# A minibinder against Streptomyces McrC

The target is the 5-methylcytosine restriction system specificity protein McrC from Streptomyces, possibly a single domain of it.

Target sequence: MDGFLFDMNGLFEDFVTVALREALKEHGLTARLQDPHHLDTANLVRIRPDLVVRTRDGRVPLAVVDAKYKVVKADGLLNADLYQALAYATVLGLREAHLVYAAGRRPSRLHEVRGTAAGPDGRGVRLYQHSLDLSRAPEQLLSSLREIAGRLAGTTAHPAAPHSGVRPARFTARSPTSCMPVPEAH

Starting binder: EDSLEELGEHSVQSLITLLIAFIKLRRNNDDDDHDDDDSDGDKLLKLVNKLKGFDSDLVREVIAIFKDQ

This is the structural model for those sequences.
């Protein structure tokens, strides 16, 4: 069926991920490309998101992005891609995942996943679909990816809370007898 | 997959568009202060070299644009 199968999937993935990585730098964000992880705790099922957005210091993952060289059907979504994106977000502990399709002039879509716990913004996990129109001029493609990077920067503006914020600064001034804690502290 | 059948001729044009955009992306970054991933340029060059086996006037024009830079 595909008489022309010169690795267009690979080219599309490489372009999208490199262009996003460069555009994200303008927002103070970094990215890991082709970032390997495992789905399961026994490390038997490998996964490799095309790009993981991270903080400037590279320590905190913020979002996952996957590029799909295919056209989304006119009246439907490719459910398997959405399931994969959800799995990536779940494994990496993320609140959002993004799919970038080689699909004409289709509008972006947002799916809020049912049954996921609300994050700091009160929202569950979100799955975004973005479209690139490969019939446009190269400069317009680059501009579109800068726009997608700006949306990524906007949606990931809520970094994870510090891992040790257990004390209110004011109340730690009350320390009655600090020898040893009472054994029934809780 | 019905959507893949519609990409035949469009795929060649899409290939040209992506390659030109990729070349422009590399030039705009000009490789000055990152040096963080020298393999991106190598990937692009290897891809262009693989295209030399594809006998198409459009591919030859892309290769010429790449070399003219």
């Amino acid at each position: 069926m595909d008489g022309f199968l010169f690795d267009m999937n690979g080219l599309f993935e490489d372009f999208v991920t490199v262009a996003l990585r460069e555009a994200l730098k303008e927002h103070g964000l970094t990215a890991r490309l082709q970032d390997p992880h495992h789905l399961d705790t026994a490390n038997l099922v490998r996964i490799r998101p095309d790009l993981v957005v991270r903080t400037r210091d590279g320590r905190v993952p913020l979002a996952v992005v996957d590029a799909k060289y295919k056209v989304v059907k006119a009246d439907g979504l490719l459910n398997a891609d959405l399931y994969q994106a959800l799995a990536y977000a779940t494994v990496l502990g993320l609140r959002e995942a993004h799919l970038v399709y080689a699909a004409g002039r289709r509008p972006s879509r947002l799916h809020e996943v049912r049954g996921t716990a609300a994050g700091p913004d009160g929202r569950g996990v979100r799955l975004y679909q973005h479209s690139l129109d490969l019939s446009r001029a190269p400069e317009q493609l680059l501009s579109s990816l800068r726009e997608i990077a700006g949306r990524l920067a906007g949606t990931t503006a809520h970094p994870a809370a510090p891992h040790s914020g257990v004390r209110p600064a004011r109340f730690t001034a009350r320390s009655p007898t600090s020898c040893m804690p009472v054994p029934e502290a809780h | 997959e019905d959507s893949l059948e519609e990409l035949g001729e469009h795929s060649v044009q899409s290939l040209i568009t992506l390659l030109i955009a990729f070349i422009k992306l590399r030039r705009n970054n000009d490789d000055d202060d990152h040096d963080d991933d020298d393999s991106d340029g190598d990937k692009l060059l290897k891809l262009v070299n693989k295209l030399k086996g594809f006998d198409s006037d459009l591919v030859r024009e892309v290769i010429a644009i790449f070399k003219d830079q």

All structures and effects described here come from computation, not from experiment.

## The binder's third and second helices

The first step is V59Y, in the binder's third helix, where V59 has no lasting contact with the target. With V59Y applied, binding is presumably maintained. The tyrosine finds no partner either, which probably explains why it matters so little. The starting design remains the baseline.

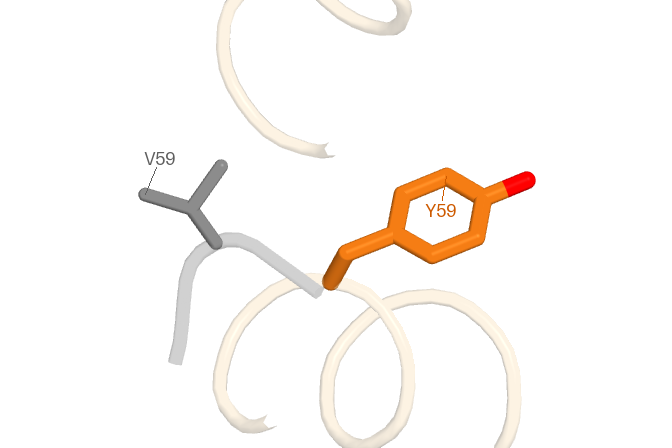
V59Y, with the old side chain gray and the new one orange; target residues, blue in these close-ups, are too distant to appear here. Dashes in these pictures mark polar contacts in a single prediction; the description keeps to bonds found in a majority of the models.

Next is L47H, in the second helix, where the leucine rests against target F6 and L11. Under L47H, predicted affinity moves sharply upward, and this design becomes the baseline. The histidine lies against target G10, L11 and D14 and hydrogen-bonds to D14, which leucine's side chain cannot do. The binder also repositions: its L7 leaves target Y69, its S3 hydrogen-bonds to target D7, and its L4 meets target F6 and D7. Both the histidine's bond and this N-terminal attachment may contribute.

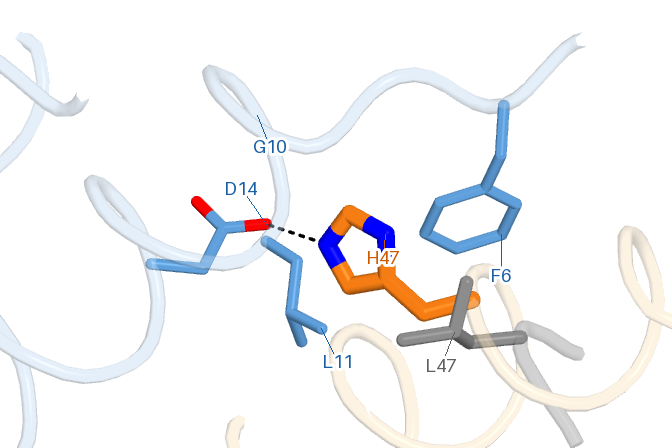
L47H with target F6, G10, L11 and D14.

## The N-terminal loop and first helix

L15F enlarges a first-helix leucine that touches target F6 and M8. The binder with L15F should bind less avidly than the baseline. The ring adds target F4 and L11, and binder K50 forms a salt bridge with target D7, but the binder shifts and its S3 and L4 lose their hold. The extra bulk seems to cost more than it gains.

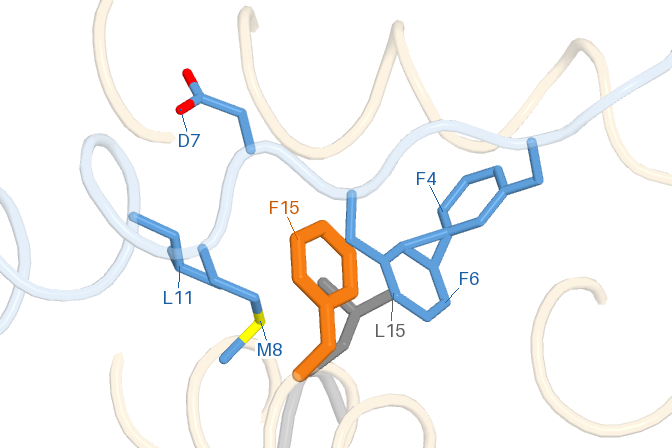
L15F with target F4, F6, D7, M8 and L11.

L4A shortens the loop leucine that lies against target F6 and D7. With L4A applied, binding is presumably reduced. Alanine makes no stable contact, binder S3 loses its hydrogen bond, and binder E6 leaves target G3. The leucine likely anchors its neighbors in the loop.

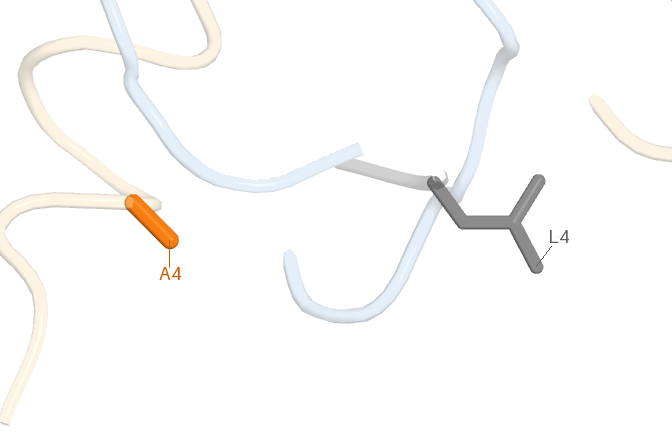
L4A, with the old binder laid onto the new pose and no target residue near enough to draw.

E9Q removes a charge from a first-helix position with no persistent target contact. Under E9Q, predicted affinity moves downward. The glutamine is also unengaged, yet the pose changes: binder L15 gains target F4, while binder S3 and L4 let go. Contacts at position 9 do not explain this.

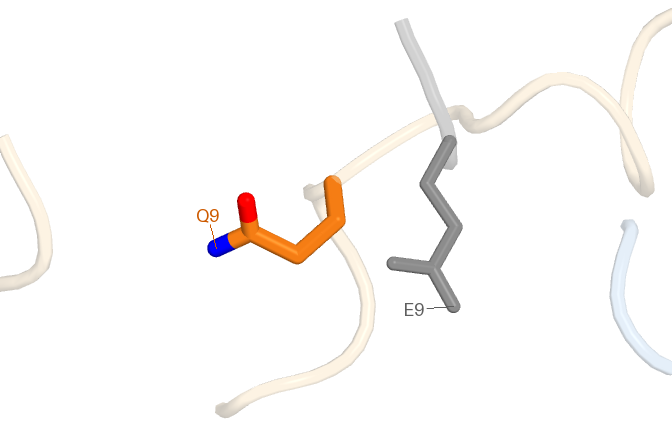
E9Q, with the old binder laid onto the new pose and no target residue in range.

S11I replaces a first-helix serine that only grazes target M8 and Y69. The binder with S11I should bind less avidly than the baseline. Isoleucine merely brushes target F4 and M8. In a shifted pose, binder T17 reaches target L141 and binder K50 pairs with target D7, but binder S3 and L4 detach. A branched, greasy side chain may disturb the loop while burying little surface itself.

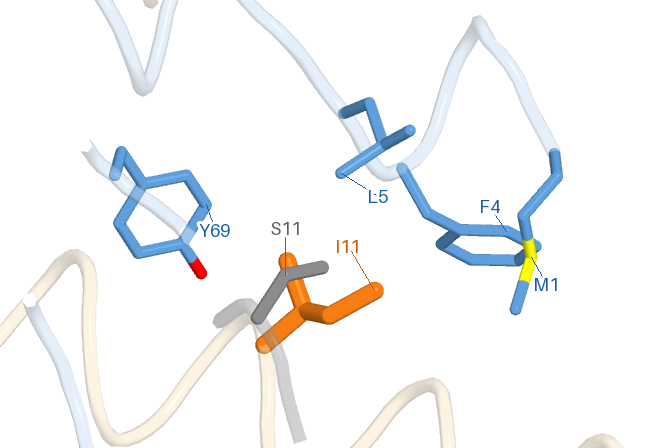
S11I with target M1, F4, L5 and Y69.

L19Y alters a first-helix leucine that sits against target L11. With L19Y applied, binding is presumably much reduced. Tyrosine touches the same residue, but the binder moves, its L7 meeting target V71 as its S3 and L4 come away. The larger ring probably cannot fit without displacing the binder.

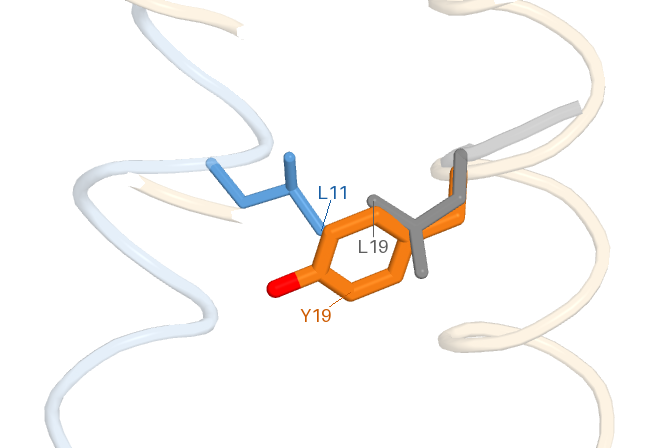
L19Y with target L11.

## Beside target P138

I20L changes the shape of a first-helix side chain that rests on target P138. Under I20L, predicted affinity moves upward, and the baseline now carries L47H+I20L. Leucine still meets P138. Binder K24 trades target P138 for L142, and binder A21 loses target L142. These small changes do not clearly explain the gain, though leucine's greater preference for helices may help.

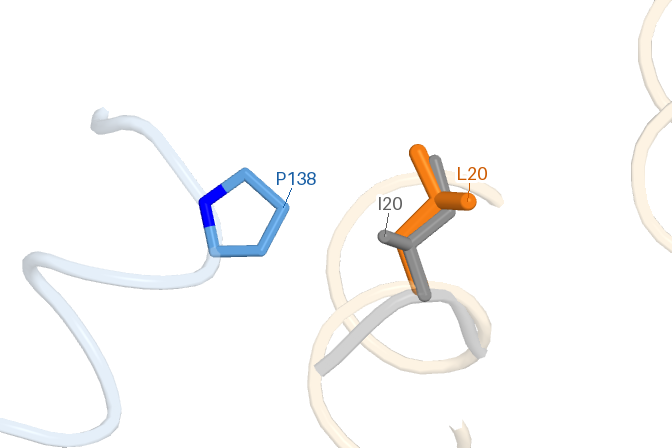
I20L with target P138.

## Around target residues F4 to M8

S11I is now tried on this baseline, where the serine again lies at the fringe of target M8 and Y69. The binder with S11I should bind far less avidly than the baseline. Isoleucine only skims M8, while binder S3 loses its hydrogen bond and binder L4 leaves target L5 and D7. As before, the likely cost is an unsettled loop.

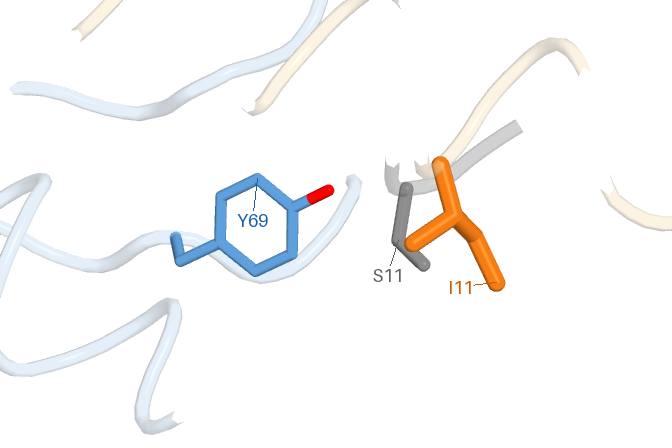
S11I with target Y69.

L15F also returns, with the leucine still against target F6 and M8. With L15F applied, binding is presumably greatly reduced. The ring touches target F4, M8 and L11 but loses F6. Binder T17 gains target P138 and binder K50 pairs with target D7, yet binder S3 loses its bond and binder L4 leaves target L5 and F6. On both backgrounds, phenylalanine appears to compete with the loop for this surface.

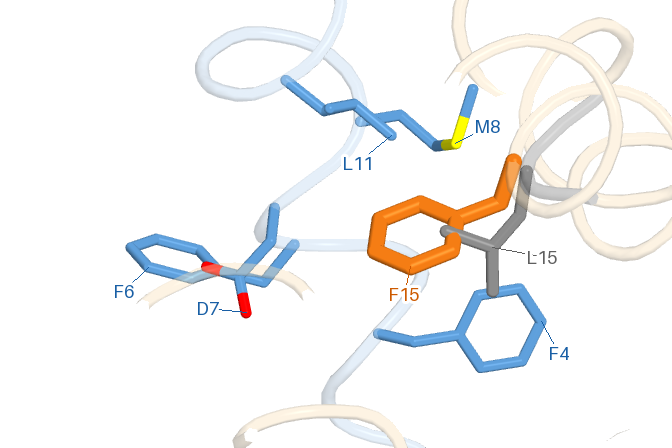
L15F on the L47H+I20L baseline, with target F4, F6, D7, M8 and L11.

L7D puts an acid in the loop, where binder L7 nestles among target F4, F6 and M8 and makes a backbone-to-backbone hydrogen bond with F4. Under L7D, predicted affinity moves downward. The aspartate holds no steady contact, and binder S3 and L4 also lose contacts. A charged group is costly to bury among nonpolar side chains, which likely drives it away.

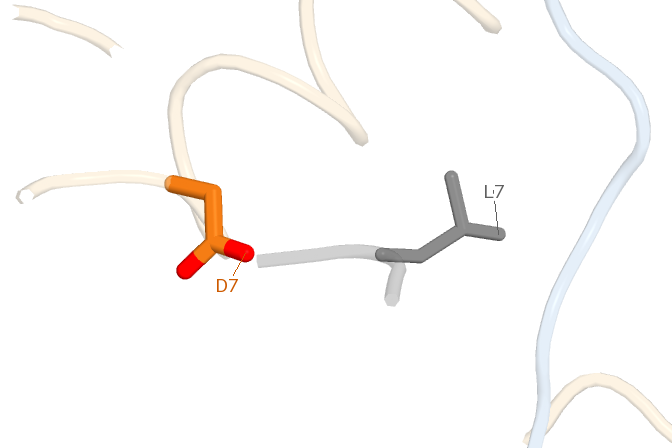
L7D, with the old binder laid onto the new pose and no target residue close enough to show.

L4I swaps in an isomer of the leucine that now spans target L5, F6 and D7. The binder with L4I should bind less avidly than the baseline. Isoleucine keeps L5 and F6 but misses D7, and binder S3 no longer bonds to that aspartate. Together with L4A, this suggests that leucine's shape matters as well as its hydrophobicity.

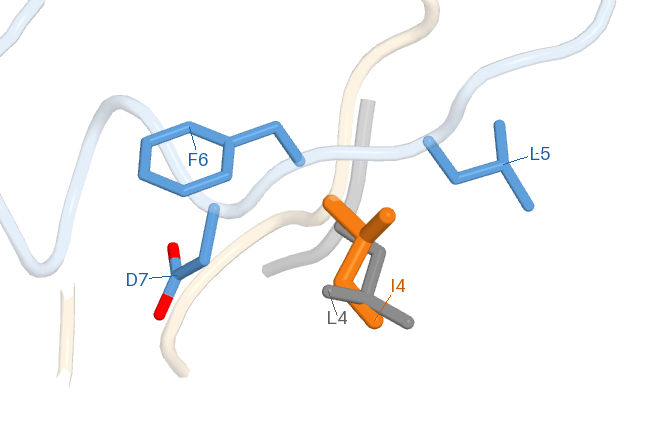
L4I with target L5, F6 and D7.

L7E places a longer acid at the binder leucine that contacts target F4, F6 and M8. With L7E applied, binding is presumably reduced. Like aspartate, glutamate fails to engage, and the backbone bond disappears. Binder H47 picks up target F6, but binder S3 and L4 again lose contacts. The extra length apparently cannot offset a charge on this greasy patch.

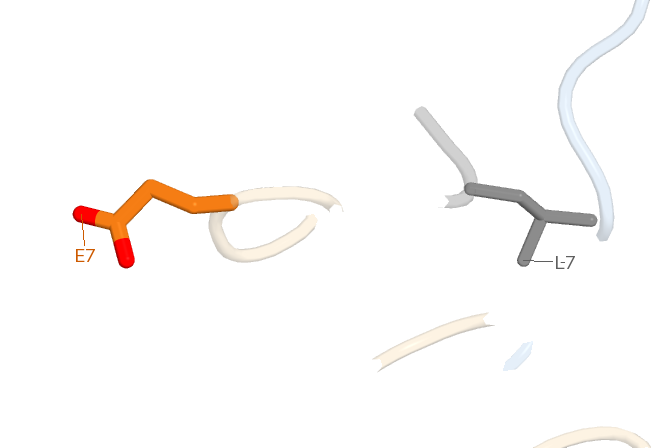
L7E, with the old binder laid onto the new pose and no target residue nearby to draw.

## Around target F15 and L142

L25V trims a first-helix leucine that touches target F15, V18, A19 and L142. Under L25V, predicted affinity hardly moves, and the baseline is unchanged. Valine keeps only A19 and L142, but binder A21 gains target L142 and binder N29 hydrogen-bonds to target E22. These additions may compensate for the lost packing.

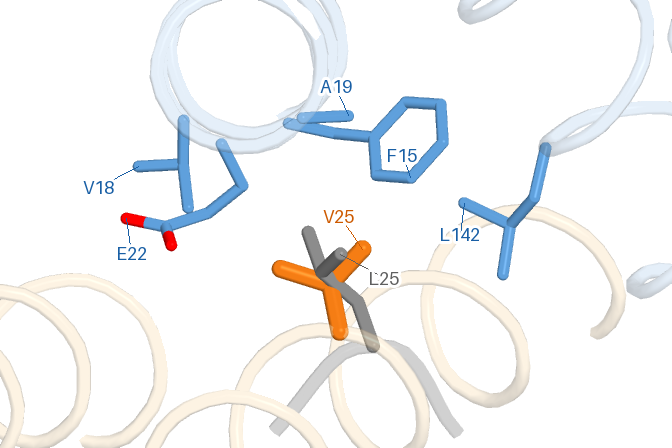
L25V with target F15, V18, A19, E22 and L142.

A21E replaces a first-helix alanine tucked against target F15 and P138. The binder with A21E should bind far less avidly than the baseline. No reliable pose emerges, so its contacts cannot be read. Plausibly, glutamate is too large and too charged for this nonpolar spot, which also lies near the acidic target E139.

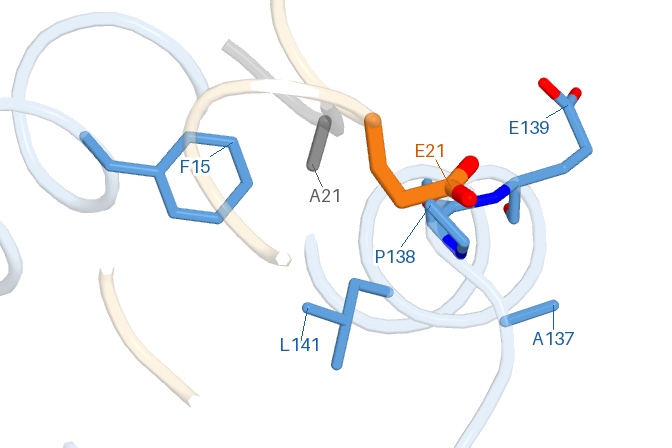
A21E laid onto the earlier design's pose, with target F15, A137, P138, E139 and L141.

## The whole interface

The best design carries L47H+I20L. It is predicted to bind far better than the starting binder, and its interface is modelled with confidence.

Its sequence: EDSLEELGEHSVQSLITLLLAFIKLRRNNDDDDHDDDDSDGDKLLKHVNKLKGFDSDLVREVIAIFKDQ

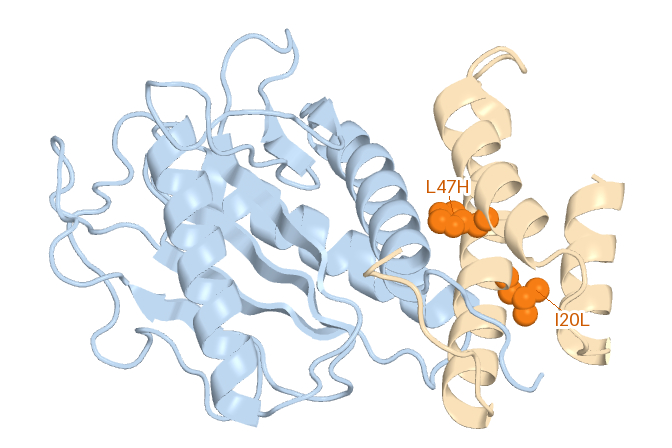
The final complex, with the target pale blue, the binder pale orange and the side chains that differ from the start as orange spheres.

The predictions favor a hydrophobic first-helix face with closely fitted side chains. Binder L15 and L19 suit the target's F6, M8 and L11, where aromatic replacements fare worse. Binder L18 and F22, never varied, cover target L11 and F15. Beside target P138, leucine is preferred to isoleucine at binder position 20 and alanine to glutamate at 21, while position 25 accepts leucine or valine.

Polar partners border this face. Histidine at binder position 47, bonded to target D14, brings the largest predicted gain. Binder K24 and D40 form salt bridges with target E139 and R21, respectively, though neither is tested.

The models also favor an attached N-terminal loop, with binder L4 and L7 against the target's F4 to M8 stretch and binder S3 bonded to target D7. Most substitutions that weaken predicted binding loosen this loop, even when they add contacts elsewhere. In the binder, they argue against acids at 7 and 21, alanine or isoleucine at 4, glutamine at 9, isoleucine at 11, and aromatic bulk at 15 and 19.